Side-chain swaps in a nanobody modelled against a universal stress protein

The target is a nucleotide-binding universal stress protein of the UspA family, from Gammaproteobacteria. The site is a largely helical surface, with adjoining strands and loops, that mixes aliphatic and charged side chains. All structures and binding outcomes here are computer predictions, not measurements.

Target sequence: MAYGISTILYATDLGPRGPEVFRHAAGIARRFEAKVHILTVIEAIGDYANVTLDAYVPNEIIEQIRTDGIKRIREDLDSRLAAFDAANPDLASKDVVASVQILEGNAAELILKEAERLKADLIVLGSHGHSAIGEMLIGSVAHKITVRSDVPVLLVPINK

Starting nanobody (VHH): QVQLVESGGGLVQAGGSLRLSCAASGRTSSIALMGWFRQAPGKERESVAAILLLSDSTHYADSVKGRFTISRDNSKNTVYLQMNSLKPEDTAVYYCAALSYPGPLSLGLQAYWGQGTQVTVSS

Folding the sequences together gives this model.
Amino acid sequence: MAYGISTILYATDLGPRGPEVFRHAAGIARRFEAKVHILTVIEAIGDYANVTLDAYVPNEIIEQIRTDGIKRIREDLDSRLAAFDAANPDLASKDVVASVQILEGNAAELILKEAERLKADLIVLGSHGHSAIGEMLIGSVAHKITVRSDVPVLLVPINK
Amino acid sequence: QVQLVESGGGLVQAGGSLRLSCAASGRTSSIALMGWFRQAPGKERESVAAILLLSDSTHYADSVKGRFTISRDNSKNTVYLQMNSLKPEDTAVYYCAALSYPGPLSLGLQAYWGQGTQVTVSS
Repeated sequence: MAYGISTILYATDLGPRGPEVFRHAAGIARRFEAKVHILTVIEAIGDYANVTLDAYVPNEIIEQIRTDGIKRIREDLDSRLAAFDAANPDLASKDVVASVQILEGNAAELILKEAERLKADLIVLGSHGHSAIGEMLIGSVAHKITVRSDVPVLLVPINK
Repeated sequence: QVQLVESGGGLVQAGGSLRLSCAASGRTSSIALMGWFRQAPGKERESVAAILLLSDSTHYADSVKGRFTISRDNSKNTVYLQMNSLKPEDTAVYYCAALSYPGPLSLGLQAYWGQGTQVTVSS
């Protein structure tokens, strides 16, 4: 049987270099007639609230902020896809993107779990998160994925 | 990445008023909440008042309801705490704090704190 790719999981932290990474996922999907599933993961609010906040904030307020944050992330992702489609008409996201998900939890764990659930043939990541700058060789999420993945991982360089 | 600068503290007689200000600078677009916390000597820091920047919804500790009002100036990234009918029990260092929205992939809620401003209410 000829080599093929049918299902690509693209994980993004919505950094400014995201379009560079997504272009690779979309281009590969176009060439193989594959579908791209987009995933972004946000940290669990409870764990961070305990670490970073000296005083308590009522749970109702935290939940409203979490809900508003997820909405803002979805709007940002939709805006980025629209901008990408305008700049790359041959790779328009409606032709290759099969799903978009925002999940809460541990990024490496959820990326691996979603790759298994979707039966992904390829995972596409940036080599670093948007907050990583300077001399780091590979971001901690990308490192964990490459060590633990059962499927090929494409790391797109975005350090600089 | 967010800096908070408080002002307006000082010494005031019981029954008097003070207005605290907190100006936010830096990457302020991600701030979801700004608020005031206080810590009296030998006591734990406690919440005083908070405002959600998207909705302008306000929240107050029971001990200050009816006496303190939080508000903001949208054009200046500044929140205010109007403190009326002050009591000696309100004596504390008052801290401005901000809480950002959760971020994707390795970011969560992030808290930022000001340096604090002293409020002293004499009897």

Residues are numbered sequentially along each chain, not by an antibody scheme. At the start, the nanobody's CDR1, CDR2 and CDR3 loops converge on target Ile65, and CDR3 also reaches target Asp13, Leu14 and Leu53. Each round makes one swap in the current lead, the best design so far, and is compared with it.

Round 1. In this model, swapping Gly103 to Asp in CDR3 appears to leave the binder no better or worse at binding. The glycine only grazes target Ile42, Glu43 and Ile73, and the aspartate only grazes Ile42. The new carboxylate finds no partner, and the swap is not kept.

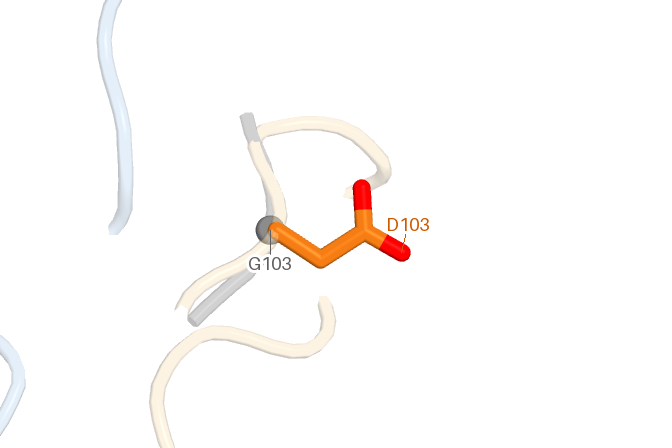
Gly103 to Asp, with no target residue near enough to draw; in all close-ups the old side chain is gray, the new one orange and target residues blue. Each close-up shows one of several predicted models, with close polar atoms joined by dashes; the text goes by what most predictions agree on, which may be fewer bonds.

Round 2. With Pro104 to Arg in CDR3, predicted affinity increases. The proline rests against target Asp13 and Leu14. The arginine keeps the Leu14 contact and hydrogen bonds to that residue's backbone, while its own backbone bonds to target Arg72. Next door, binder Leu105 gains a backbone-to-backbone bond with target Glu43 and a contact with Ile73. These additions probably outweigh the like charge of nearby target Arg80. The variant becomes the current lead.

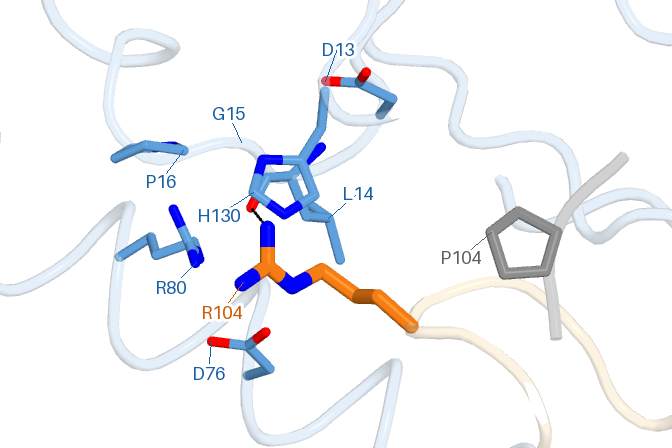
Pro104 to Arg, with the old binder laid onto the new pose, near target Asp13, Leu14, Asp76 and Arg80.

Round 3. The computed outcome of Leu54 to Tyr in CDR2 is better engagement of the target. The leucine touches only target Asp68, whereas the tyrosine also lies against Lys71, Arg72 and Glu75 and hydrogen bonds to Glu75. An aromatic ring can cover the aliphatic stems of these charged residues while its hydroxyl meets a carboxylate, which may explain the gain. Binder Ser106 also comes against target Glu43. Tyr54 is carried forward.

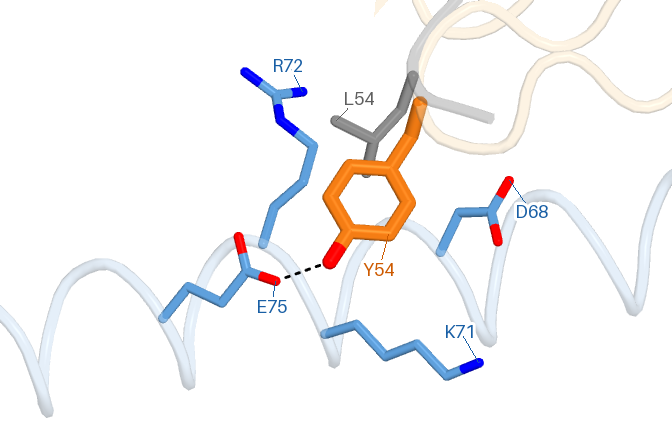
Leu54 to Tyr, beside target Asp68, Lys71, Arg72 and Glu75.

Round 4. With Gln110 to Thr in CDR3, the modelled grip is no tighter or looser than before. The glutamine merely brushes target Ala49, and the threonine makes no lasting contact. A hydrogen bond from binder His59 to target Gln64 disappears at no evident cost. The lead is unchanged.

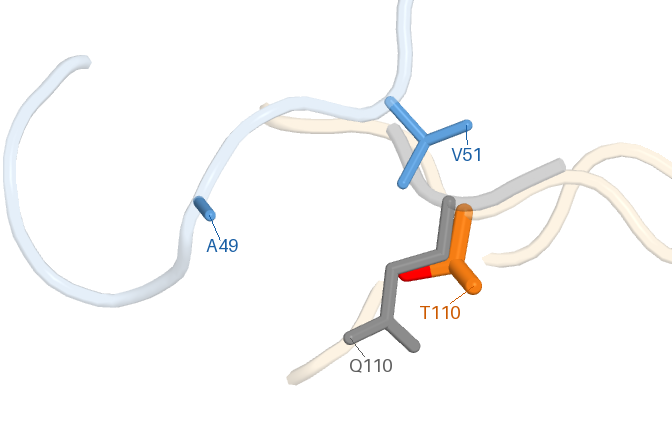
Gln110 to Thr, near target Ala49 and Val51.

Round 5. Taken alone, the Tyr54 to Asp variant is expected to bind far less tightly than the current lead. The ring's contacts along the helix and its bond to target Glu75 vanish, and a negative charge now sits near target Asp68. The pose shifts, and binder Ser55 loses its hydrogen bond to Asp68. Lost surface and charge repulsion probably both contribute, and Tyr54 stays.

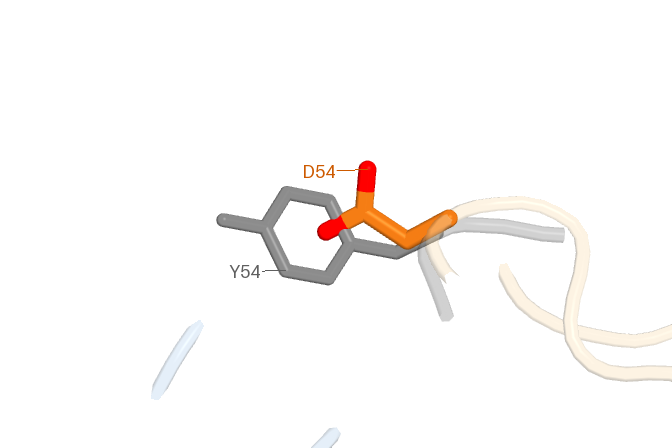
Tyr54 to Asp, with the old binder laid onto the new pose and no target residue near enough to draw.

Round 6. Ser29 to Ala in CDR1 appears to make no difference to modelled binding. The backbone at this position bonds to target Arg72 in the starting design, but by now neither serine nor alanine holds a stable contact, so the hydroxyl seems dispensable. Binder Ala97 meets target Leu53, and the His59 bond again drops out. The swap is not kept.

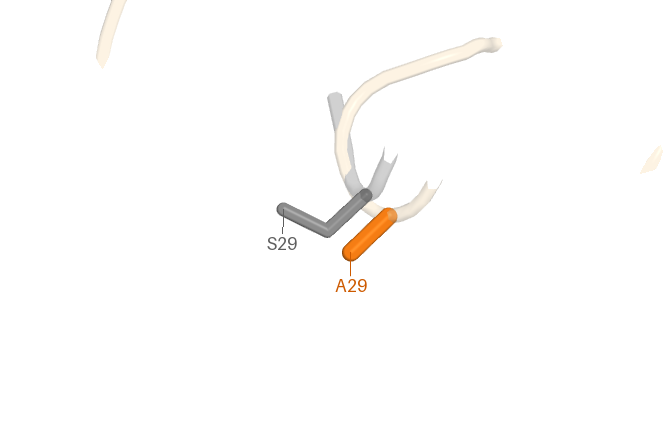
Ser29 to Ala, with no target residue near enough to draw.

Round 7. After Gln110 to Leu, predicted affinity holds. The leucine settles against target Tyr48, a fuller contact than the glutamine's light touch on Ala49. However, binder Ser106 lets go of target Glu43, and binder Leu107 leaves target Ile45. The gain and losses may cancel, and the lead keeps Gln110.

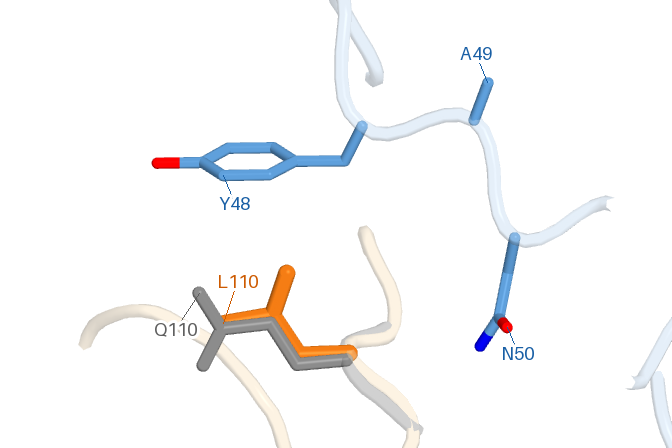
Gln110 to Leu, near target Tyr48, Ala49 and Asn50.

Round 8. For Tyr101 to Leu in CDR3, the predicted outcome is a loss of engagement. The tyrosine lies against target Ile65 and hydrogen bonds to the backbone of Ile65 and Gly69. Leucine, shorter and without a hydroxyl, only skims Ile65 and Arg72, and binder Tyr54 also loses its packing against target Glu75. Hydrophobic character alone seems insufficient here, and Tyr101 stays.

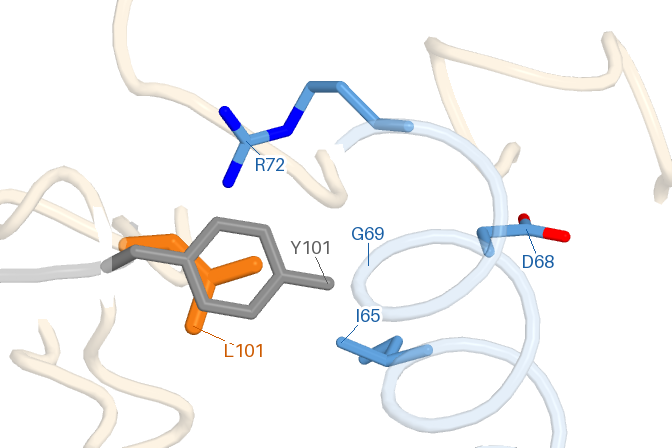
Tyr101 to Leu, facing target Ile65, Asp68, Gly69 and Arg72.

Round 9. The Leu33 to Asp variant, altered in CDR1, has a looser computed grip than the current lead. Both side chains contact target Ile65, but a carboxylate pressed against a hydrocarbon gives up water without gaining a polar partner, a likely penalty. Binder Leu99 also parts from target Leu53. Leu33 is retained.

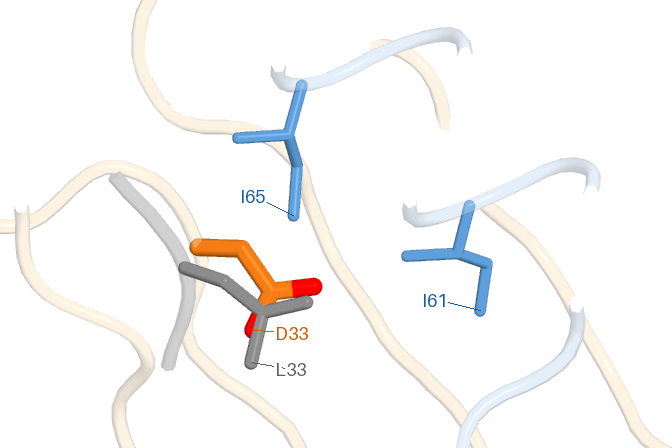
Leu33 to Asp, beside target Ile61 and Ile65.

Round 10. The Pro102 to Lys variant, altered in CDR3, is expected to bind more tightly than the current lead. Neither residue holds a lasting target contact, so direct interactions do not explain the result. Further along the loop, binder Leu107 gains a backbone-to-backbone bond with target Glu43 and a contact with Glu104, and binder Leu109 meets target Ile45, although Leu105 leaves Ile73. Removing the rigid proline may let the loop seat better. This variant becomes the lead.

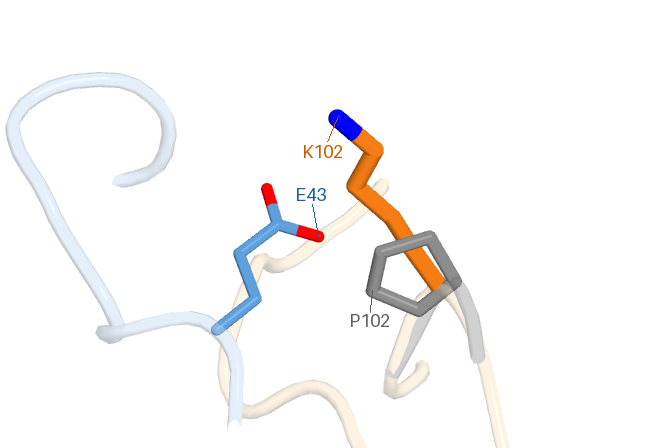
Pro102 to Lys, near target Glu43.

Round 11. In the model, Leu52 to Gln in CDR2 appears to leave the binder worse at binding. The leucine nestles against target Gln64 and Ile65, and the glutamine trades this for a hydrogen bond to Asp68. Binder Ser55 loses its own bond to Asp68, and Leu107 loses its backbone bond to target Glu43. The new polar contact apparently cannot repay these losses, so Leu52 stays.

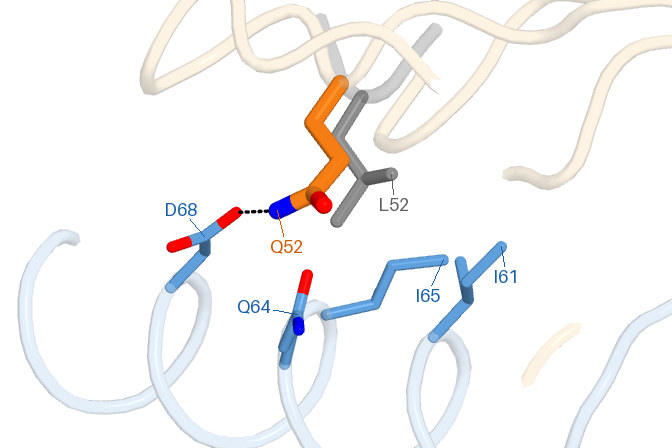
Leu52 to Gln, near target Ile61, Gln64, Ile65 and Asp68.

Round 12. As a result of Arg104 to Met, predicted affinity decreases. In the current lead, the arginine forms a salt bridge with target Asp76 as well as bonding to the Leu14 backbone. Methionine preserves the nonpolar contact with Leu14 but neither polar interaction, and binder Ser106 releases target Glu43. The charged head therefore seems to matter beyond the side chain's length. Arg104 is retained.

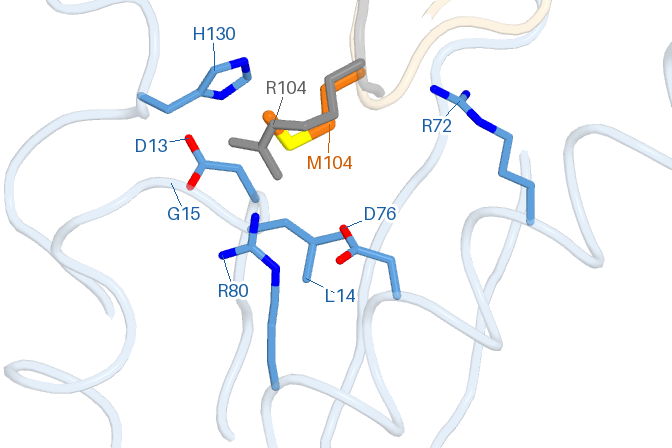
Arg104 to Met, among target Asp13, Leu14, Arg72, Asp76 and Arg80.

Round 13. The computed outcome of Tyr101 to Val is a large loss of engagement. The tyrosine now lies against target Ile65, Gly69 and Arg72 and keeps its bonds to the helix backbone, whereas valine scarcely reaches Arg72. Binder Tyr54 again loses its packing against target Glu75. Together with round 8, this suggests that the position needs both reach and a hydrogen-bonding tip. The lead is unchanged.

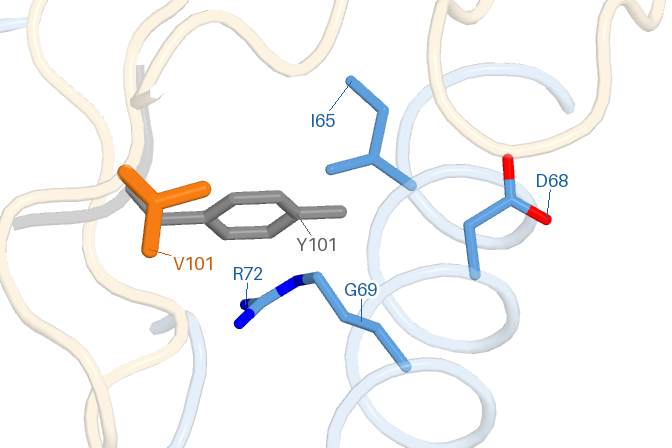
Tyr101 to Val, facing target Ile65, Asp68, Gly69 and Arg72.

Round 14. With Leu52 to Val, the predicted grip is looser than before. The shorter valine still touches target Gln64 but no longer Ile65. Binder Ala32 picks up a contact with Ile65, while Ser55 loses its bond to target Asp68. Glutamine gives up the same Ile65 contact and Ser55 bond, so leucine's value may lie in supporting both. Leu52 stays.

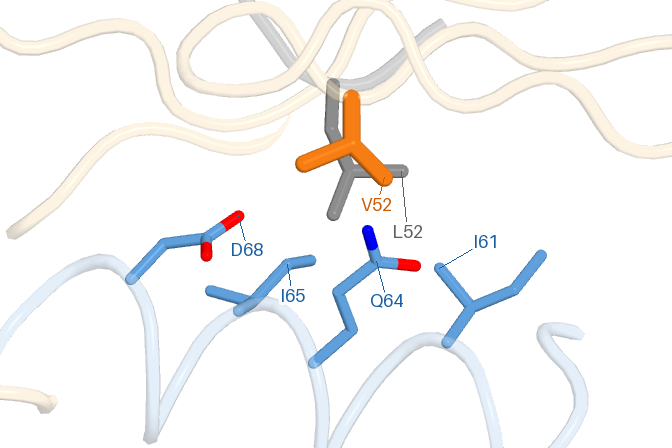
Leu52 to Val, near target Ile61, Gln64, Ile65 and Asp68.

Round 15. Taken alone, the Gln110 to Arg variant is predicted to bind about as tightly as the current lead. Neither side chain makes a persistent target contact, so the added charge seems to have nothing to act on. The swap is not kept.

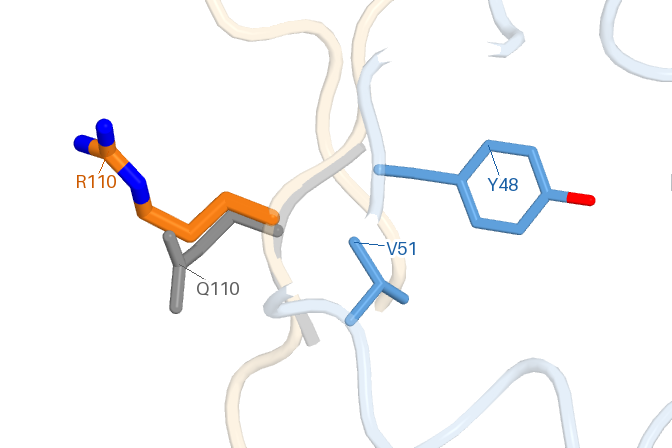
Gln110 to Arg, near target Tyr48 and Val51.

The best design overall is the lead from round 10, carrying Pro104 to Arg, Leu54 to Tyr and Pro102 to Lys. It is predicted to bind far better than the starting nanobody, and its interface is modelled with confidence.

Final sequence: QVQLVESGGGLVQAGGSLRLSCAASGRTSSIALMGWFRQAPGKERESVAAILLYSDSTHYADSVKGRFTISRDNSKNTVYLQMNSLKPEDTAVYYCAALSYKGRLSLGLQAYWGQGTQVTVSS

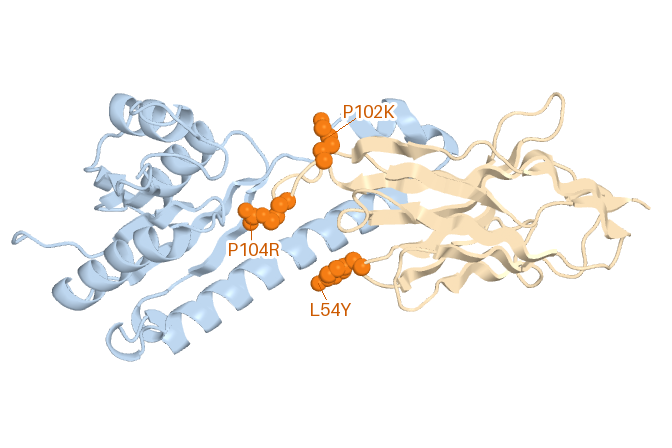
The whole final complex, with the target pale blue, the binder pale orange and the side chains that differ from the start as orange spheres.

Against this target, the predictions favor nonpolar cover for Ile65, supplied by binder Leu33 and Leu52, and large side chains with polar tips nearby. Binder Tyr101 bonds to the helix backbone, Tyr54 spans target Asp68 to Glu75, and Arg104 links the target's Leu14 backbone with Asp76. Lysine is preferred to proline at binder position 102, perhaps through loop shape, while positions 29, 103 and 110 are indifferent to the swaps tried. Other modelled contacts are untested by swaps: binder Leu105 and Leu107 pair their backbones with target Glu43, and framework Phe37 and Trp113 cover target Leu53 and Tyr56. The predictions disfavor aspartate at binder positions 33 and 54, smaller aliphatic residues at 101, a shorter or polar side chain at 52, and an uncharged replacement for Arg104.